The starting design is a 71-residue minibinder that lays two helices against a mostly helical surface of its target, the cytochrome c oxidase assembly factor 6 homolog from Rhabditomorpha.

Target sequence: MSQPEPSLKSERRKCYEARDKYVDCIDKFLAQGKNEQEAEKACRAERKEFNGDCPTSWVNHFIRKYQFERYKKTLAEQGVNIADKNALSE

Starting binder sequence: MEKELIEFLKKIEIAIEEAEKLLEEMWDERDKKGSKKDSDIKKAILKEFKYLEEQSDIYWKKLMKEIKKRN

The predicted pose of the binder on its target:
């Protein structure tokens, strides 16, 4: 029985690093005032690497997670908190 | 109403977290040598993963629809 090749932690690491590079790229352009379409276009290379380094189901999952986390942040900025606090009352 | 939105958000978050745990299991299953039992287990995990993604999409759509009503 042959030793399985190490399923190198690098395979998971490559996928997760490509994920992080993609979302960091999107975050940077959104912070500069770009809209989502402009940020996606600016980050096409990062998205391509993410698609190539991760299985498709993982990519879809991580994008859902990222979009959800962003939305929670937007709600918090509008004073809608997931915890029991109302918006920072004014 | 704000409690209702929070409940939707929590359900989405739980579905995402559980899907991520299954994703980690699928990484582990990909690393194992294949067998027919392993293939059935991988199919079951993938089916559950897909179900959780569909559930998050459903609650996400309900959430966005509710937000639109309030704005």
């Amino acid at each position: 029985m042959s030793q399985p090749e190490p399923s190198l932690k690098s395979e998971r690491r490559k996928c997760y690093e490509a994920r992080d590079k993609y979302v960091d790229c999107i975050d940077k352009f959104l912070a500069q005032g770009k809209n989502e379409q402009e940020a996606e276009k600016a980050c096409r290379a990062e998205r391509k690497e993410f698609n190539g380094d991760c299985p498709t189901s993982w990519v879809n999952h991580f994008i859902r997670k990222y979009q959800f986390e962003r939305y929670k942040k937007t709600l918090a900025e509008q004073g809608v908190n997931i915890a029991d606090k109302n918006a920072l009352s004014e | 109403m704000e409690k209702e939105l929070i409940e939707f958000l929590k359900k989405i978050e739980i579905a995402i977290e559980e899907a991520e745990k299954l994703l980690e299991e699928m990484w582990d299953e990909r690393d194992k040598k294949g067998s027919k039992k392993d293939s059935d287990i991988k199919k079951a995990i993938l089916k559950e993963f897909k179900y959780l993604e569909e559930q998050s999409d459903i609650y996400w759509k309900k959430l966005m629809k509710e937000i639109k009503k309030r704005n």

The binder's first helix runs from the target's Y71 and F68, past H61 and W58, to R12. The second lies alongside, meeting the target's S57, H61, R64, F68 and Y71. Every structure here is computed, and every verdict on binding is inferred from those structures rather than measured. Each variant edits the best design so far, called the reference, and is compared with it.

Problem: What does I16M do in the middle of the first helix?

Solution: The variant is a poorer predicted binder. Methionine keeps isoleucine's contacts with the target's K65 and F68 and adds R64, but the binder's M26 and W27 lose touch with the target's W58, and L23 with F62. The longer side chain may unsettle packing further along the helix.

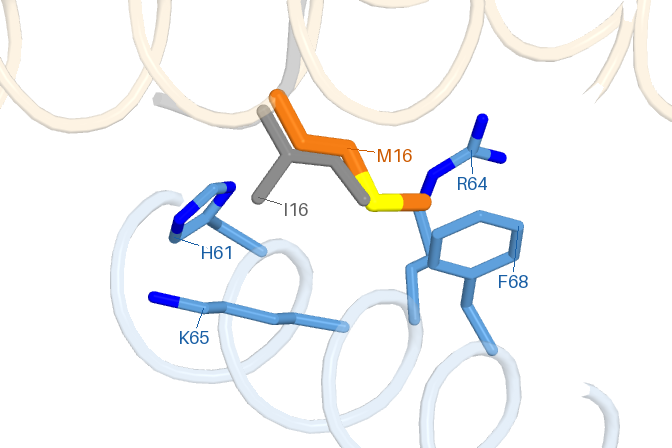
I16M beside the target's H61, R64, K65 and F68, with the old side chain gray, the new one orange and target residues blue. These views use one predicted model apiece and draw its polar contacts as dashes; the discussion ignores those that don't recur across predictions.

Problem: How do E20P, D28E and F49S fare together?

Solution: The predicted effect is strongly negative, and no reliable pose emerges. Originally, E20 and D28 form salt bridges with the target's K65 and R12, while F49 rests against its S57 and H61. A helix-breaking proline and a lost aromatic ring are both plausible causes.

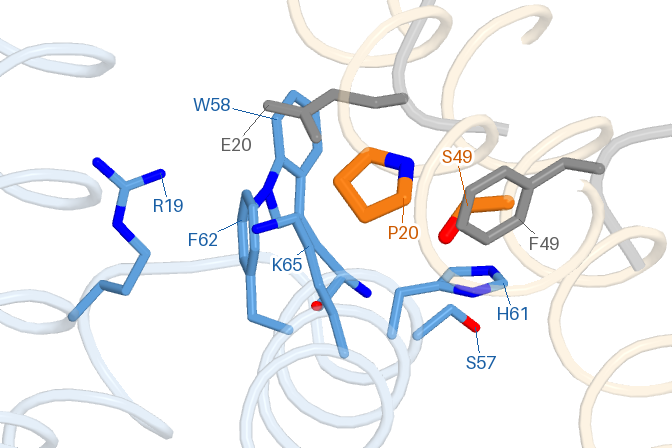
E20P and F49S with the target's S57, H61 and K65.

Problem: Does L23I matter, when it only moves a side-chain branch?

Solution: It does: the variant is a better predicted binder and becomes the reference. Both residues sit against the target's W58, H61 and F62, and the binder's E53 loses a hydrogen bond to the H61 backbone. Isoleucine may fit this aromatic cluster more snugly, though the contacts alone don't explain the gain.

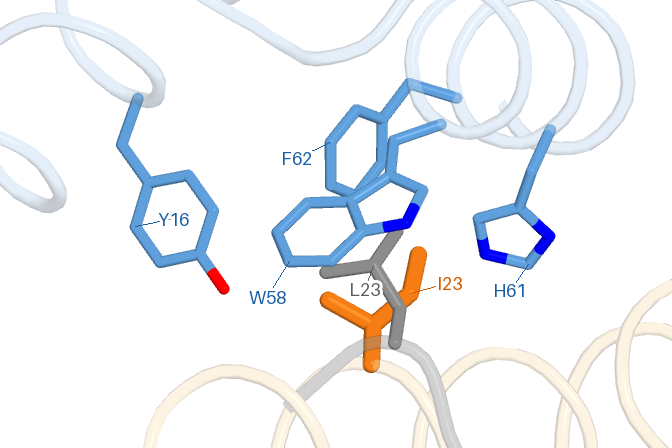
L23I among the target's W58, H61 and F62.

Problem: What about L9I and I12T, early in the first helix?

Solution: The pair is superior by the score, and both edits carry forward. In the reference, L9 touches the target's F68 and Y71; isoleucine also reaches I82. Threonine at 12 keeps the contact with F68. Broader hydrophobic coverage may help, but neither edit is tested alone.

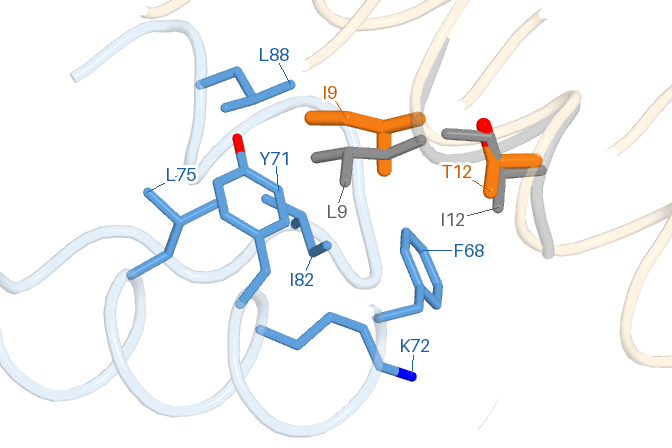
L9I and I12T near the target's F68, Y71 and I82.

Problem: What follows from L63Q on the second helix?

Solution: This is a much poorer predicted binder. Glutamine still meets the target's Y71, but the binder's I9 loses that ring while L5 gains it. A polar amide probably suits this hydrophobic junction less well than leucine.

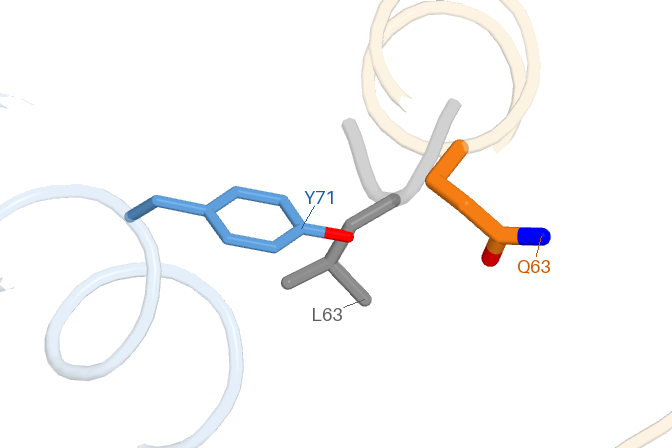
L63Q beside the target's Y71, with the old binder laid onto the new pose.

Problem: How does the design respond to E20M with I67M?

Solution: The variant is inferior by the score. M20 lies against the target's H61, F62 and K65, giving up glutamate's hydrogen bond to H61 and salt bridge to K65. The binder's E17 picks up a bridge to K65, and position 67 stays on the target's Y71. Nonpolar contact may be a poor substitute for E20's polar ones, though I67M could contribute.

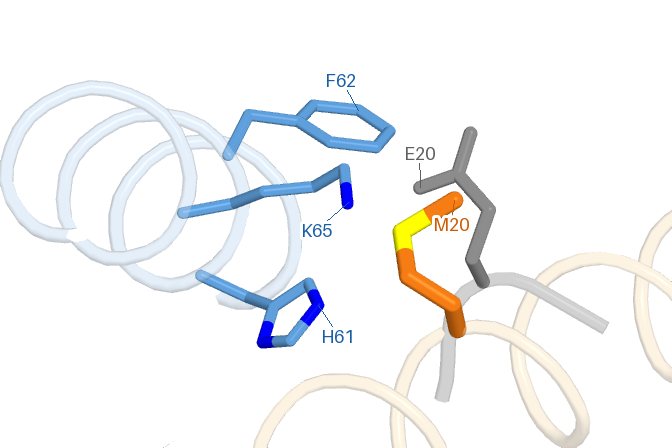
E20M with the target's H61, F62 and K65.

Problem: What happens with I6Q, K10Q and M26H, all in the first helix?

Solution: The score falls sharply. Q6 gains contact with the target's I82 and hydrogen bonds to the backbone of N81 and A83, where isoleucine had no stable partner. Position 10 remains peripheral, and H26, like methionine, meets the target's W58. The binder's I9 and I16 lose the target's Y71 and R64, respectively, so new bonds at the edge may come at the center's expense.

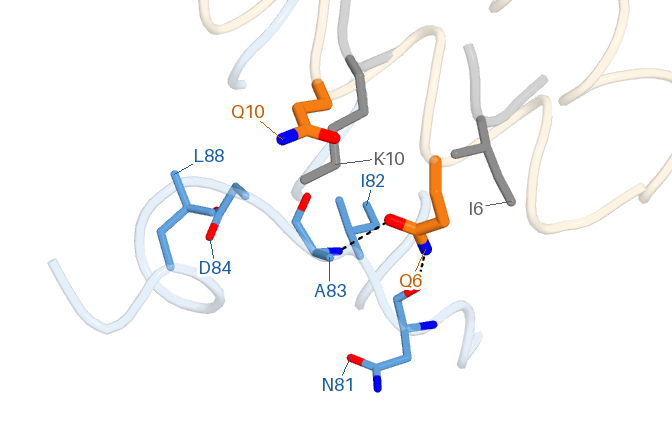
I6Q and K10Q near the target's N81, I82, A83, D84 and L88.

Problem: Where do E13D and M64Y leave the design?

Solution: They make it a far poorer predicted binder. Aspartate keeps the contact with the target's F68 and the salt bridge to K72, but sits near the negatively charged E69. On the second helix, Y64 loses methionine's contact with the target's Y71. Either repulsion or lost packing could be responsible.

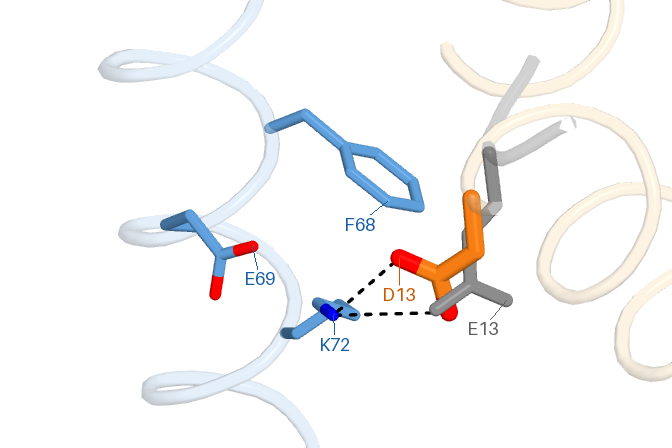
E13D with the target's F68, E69 and K72.

Problem: What comes of combining I16E, E20P and I23L?

Solution: The variant is greatly inferior by the score, and its placement is too uncertain to read contacts from. The edits put a charge where I16 meets the target's R64, K65 and F68, remove E20's bridge to K65, and undo L23I. Both variants with P20 lack a dependable pose, which suggests helix disruption without isolating it.

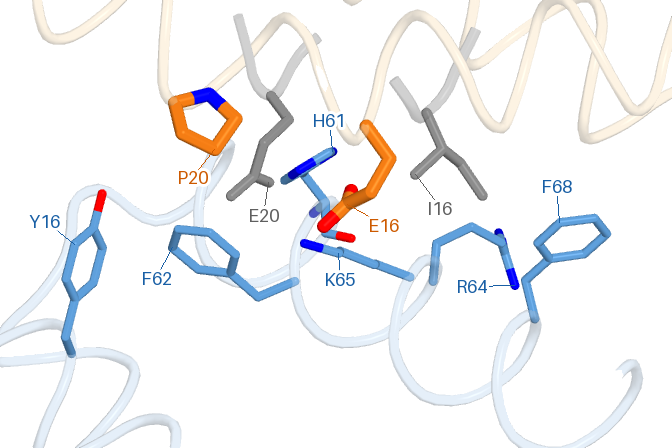
I16E and E20P, laid onto the earlier pose, near the target's H61, R64, K65 and F68.

Problem: What is the effect of I6T, E24D and F49N?

Solution: The predicted effect is large and negative. T6 gains the target's I82, while D24 keeps the salt bridge to R12 but loses the hydrogen bond to Y16. Where F49 covers the target's S57, W58 and H61, asparagine reaches only S57. Losing that aromatic cover is a likely contributor.

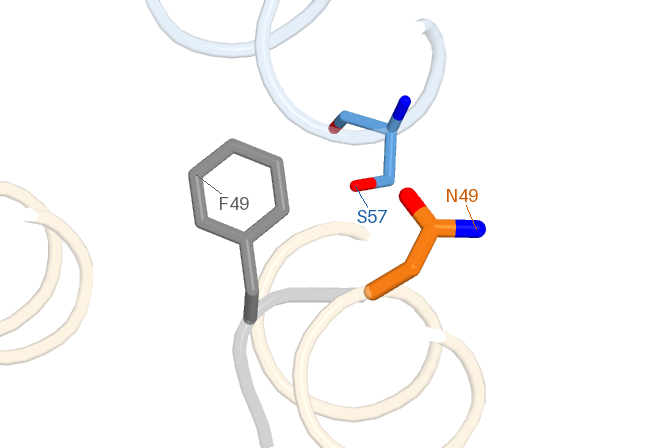
F49N beside the target's S57, with the old binder laid onto the new pose.

Problem: Do the charge changes E2A, E13Q and R30E make a difference?

Solution: The score is about the same, so the reference stays. Position 2 has no lasting target contact either way. Q13 remains against the target's F68 and hydrogen-bonds to K72 in place of the salt bridge. E30 loses arginine's bridge to the target's E11 and only grazes L8. Neither bridge appears essential.

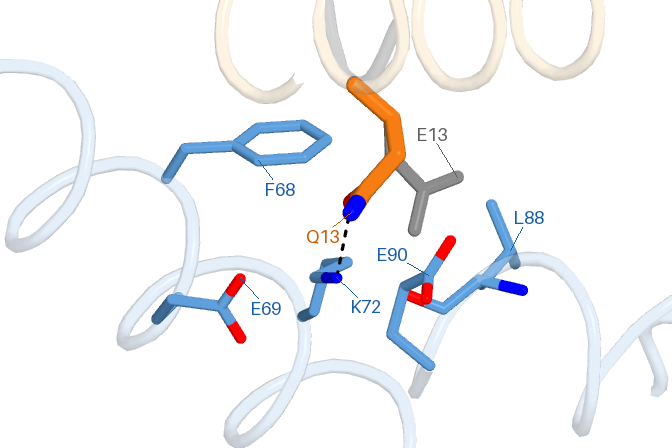
E13Q with the target's F68, E69 and K72.

Problem: And E24Q with R30K, late in the first helix?

Solution: The predicted effect is neutral, and neither edit is kept. Q24 hydrogen-bonds to the target's R12 and Y16, and K30 keeps the contact with L8. Salt bridges from binder positions 24 and 28 to the target's R12 disappear, as does that from 30 to E11, suggesting that hydrogen bonding is enough here.

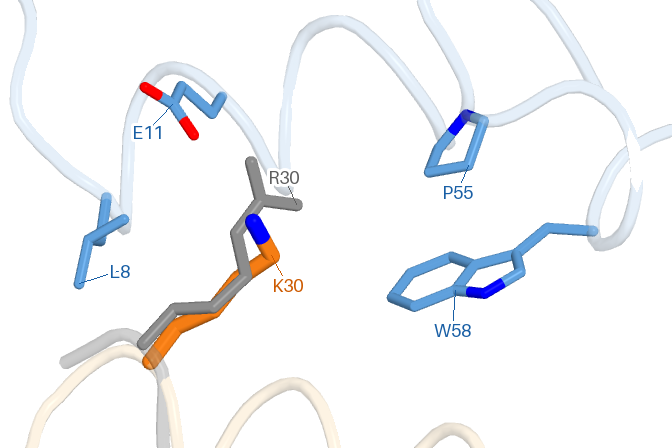
R30K near the target's L8 and E11.

Problem: How does I6F pair with M64P?

Solution: The result is a much poorer predicted binder, with a shifted pose. F6 only brushes the target's I82, and P64 loses methionine's contact with Y71. Proline may distort the second helix, though M64Y also loses that contact in a variant that scores badly.

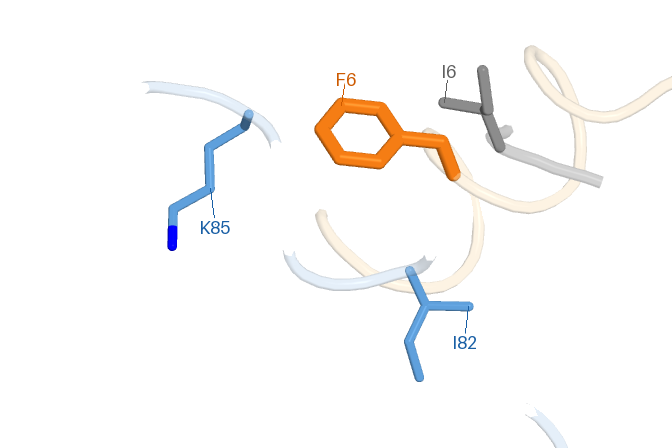
I6F near the target's I82 and K85, with the old binder laid onto the new pose.

Problem: What does I6N do on its own?

Solution: It is inferior by the score. Isoleucine has no persistent target contact, and asparagine only skims the target's N81, so the contacts don't explain the drop. Asparagine's weaker preference for helices might.

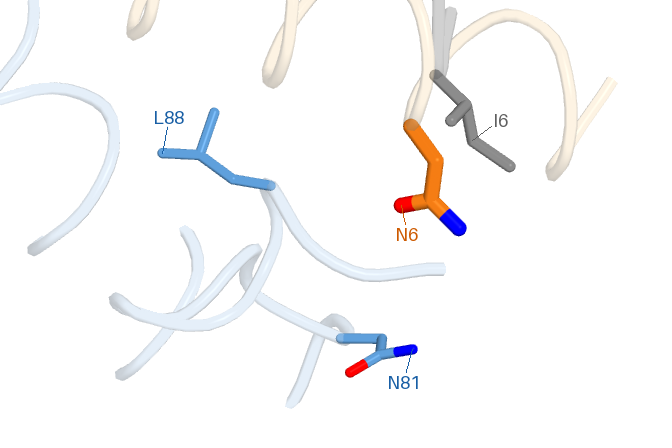
I6N near the target's N81 and L88.

Problem: How do T12W and S56G, one on each helix, work out?

Solution: Predicted binding is far poorer. W12 keeps the target's F68 and adds R64, while the binder's I16 loses R64 and I9 loses the target's Y71. Position 56 only grazes R64 either way. Tryptophan may crowd its neighbors, and glycine may loosen the second helix.

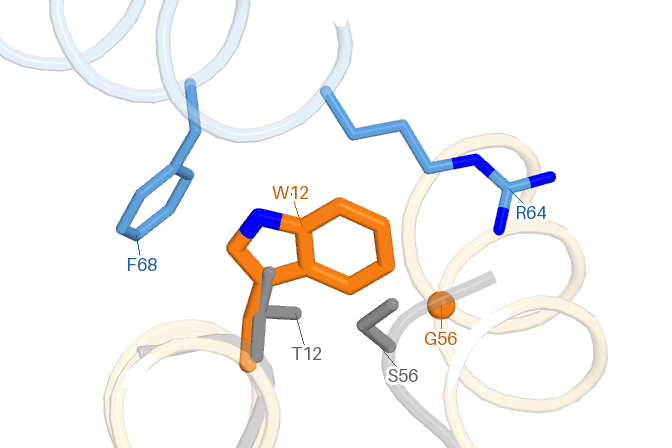
T12W and S56G with the target's R64 and F68.

Problem: What happens when E13D is paired with W27F?

Solution: The predicted effect is heavily negative. D13 retains its bridge to the target's K72 but lies near the acidic E69 and D84. F27 still touches the target's R12, C15, Y16 and W58, but loses E11 and, lacking tryptophan's ring NH, the hydrogen bond to Y16. Both edits could cost something.

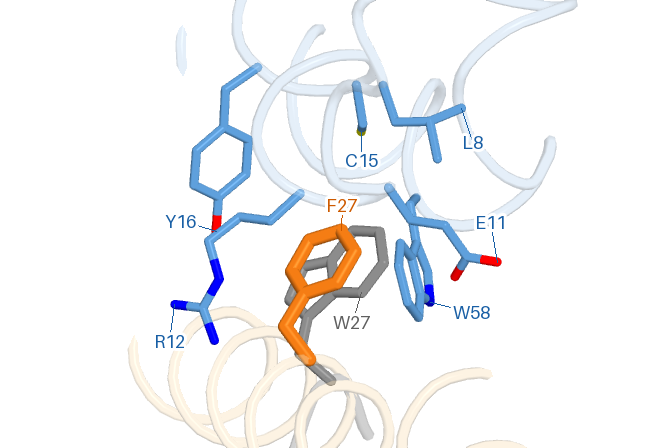
W27F among the target's E11, R12, C15, Y16 and W58.

Problem: What do D28A, G34P and E53Y do together?

Solution: The variant is a better predicted binder, and all three edits are kept. A28 gives up the salt bridge to the target's R12, and position 34, in the loop, stays off the interface. Y53 trades glutamate's hydrogen bond to the target's H61 for packing against both N60 and H61, and the binder's I16 and E20 also close in on H61. Tighter enclosure of that histidine or a stiffer loop may help, but no edit is isolated.

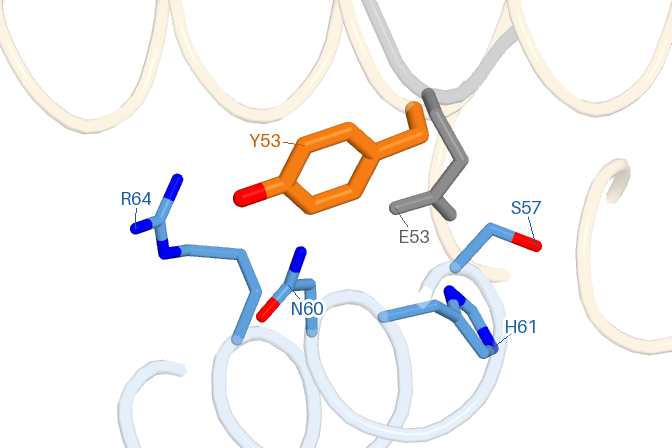
E53Y with the target's S57, N60, H61 and R64.

That variant is the best overall. Carrying L9I, I12T, L23I, D28A, G34P and E53Y, it is a far better predicted binder than the start, with a confidently modelled interface.

Final binder sequence: MEKELIEFIKKTEIAIEEAEKLIEEMWAERDKKPSKKDSDIKKAILKEFKYLYEQSDIYWKKLMKEIKKRN

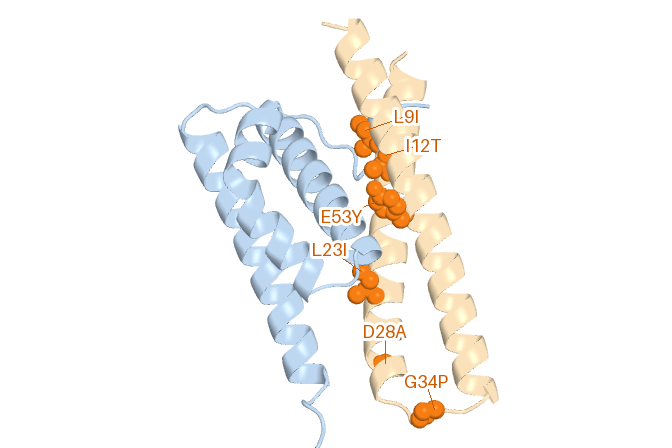
The final complex, with the target pale blue, the binder pale orange and side chains that differ from the start as orange spheres.

The predictions favor hydrophobic cover over two patches of this target. Around its W58, H61 and F62, that means isoleucine at binder positions 16 and 23 and aromatic rings at 49 and 53, with W27 bridging W58 and Y16. Around its F68 and Y71, the best design uses I9, a compact T12, the unedited W60 and nonpolar residues at 63, 64 and 67. Only the preferences at 6, 16, 23 and 63 rest on single edits.

Among polar contacts, the predictions favor keeping E20 against the target's H61 and K65, while binder positions 13 and 24 appear to accept either glutamate or glutamine. Salt bridges from 28 and 30 look dispensable. They disfavor proline within the helices, aspartate at 13 near the target's E69, asparagine at 6, and trading the hydrophobic residues at 49 and 63 for polar ones.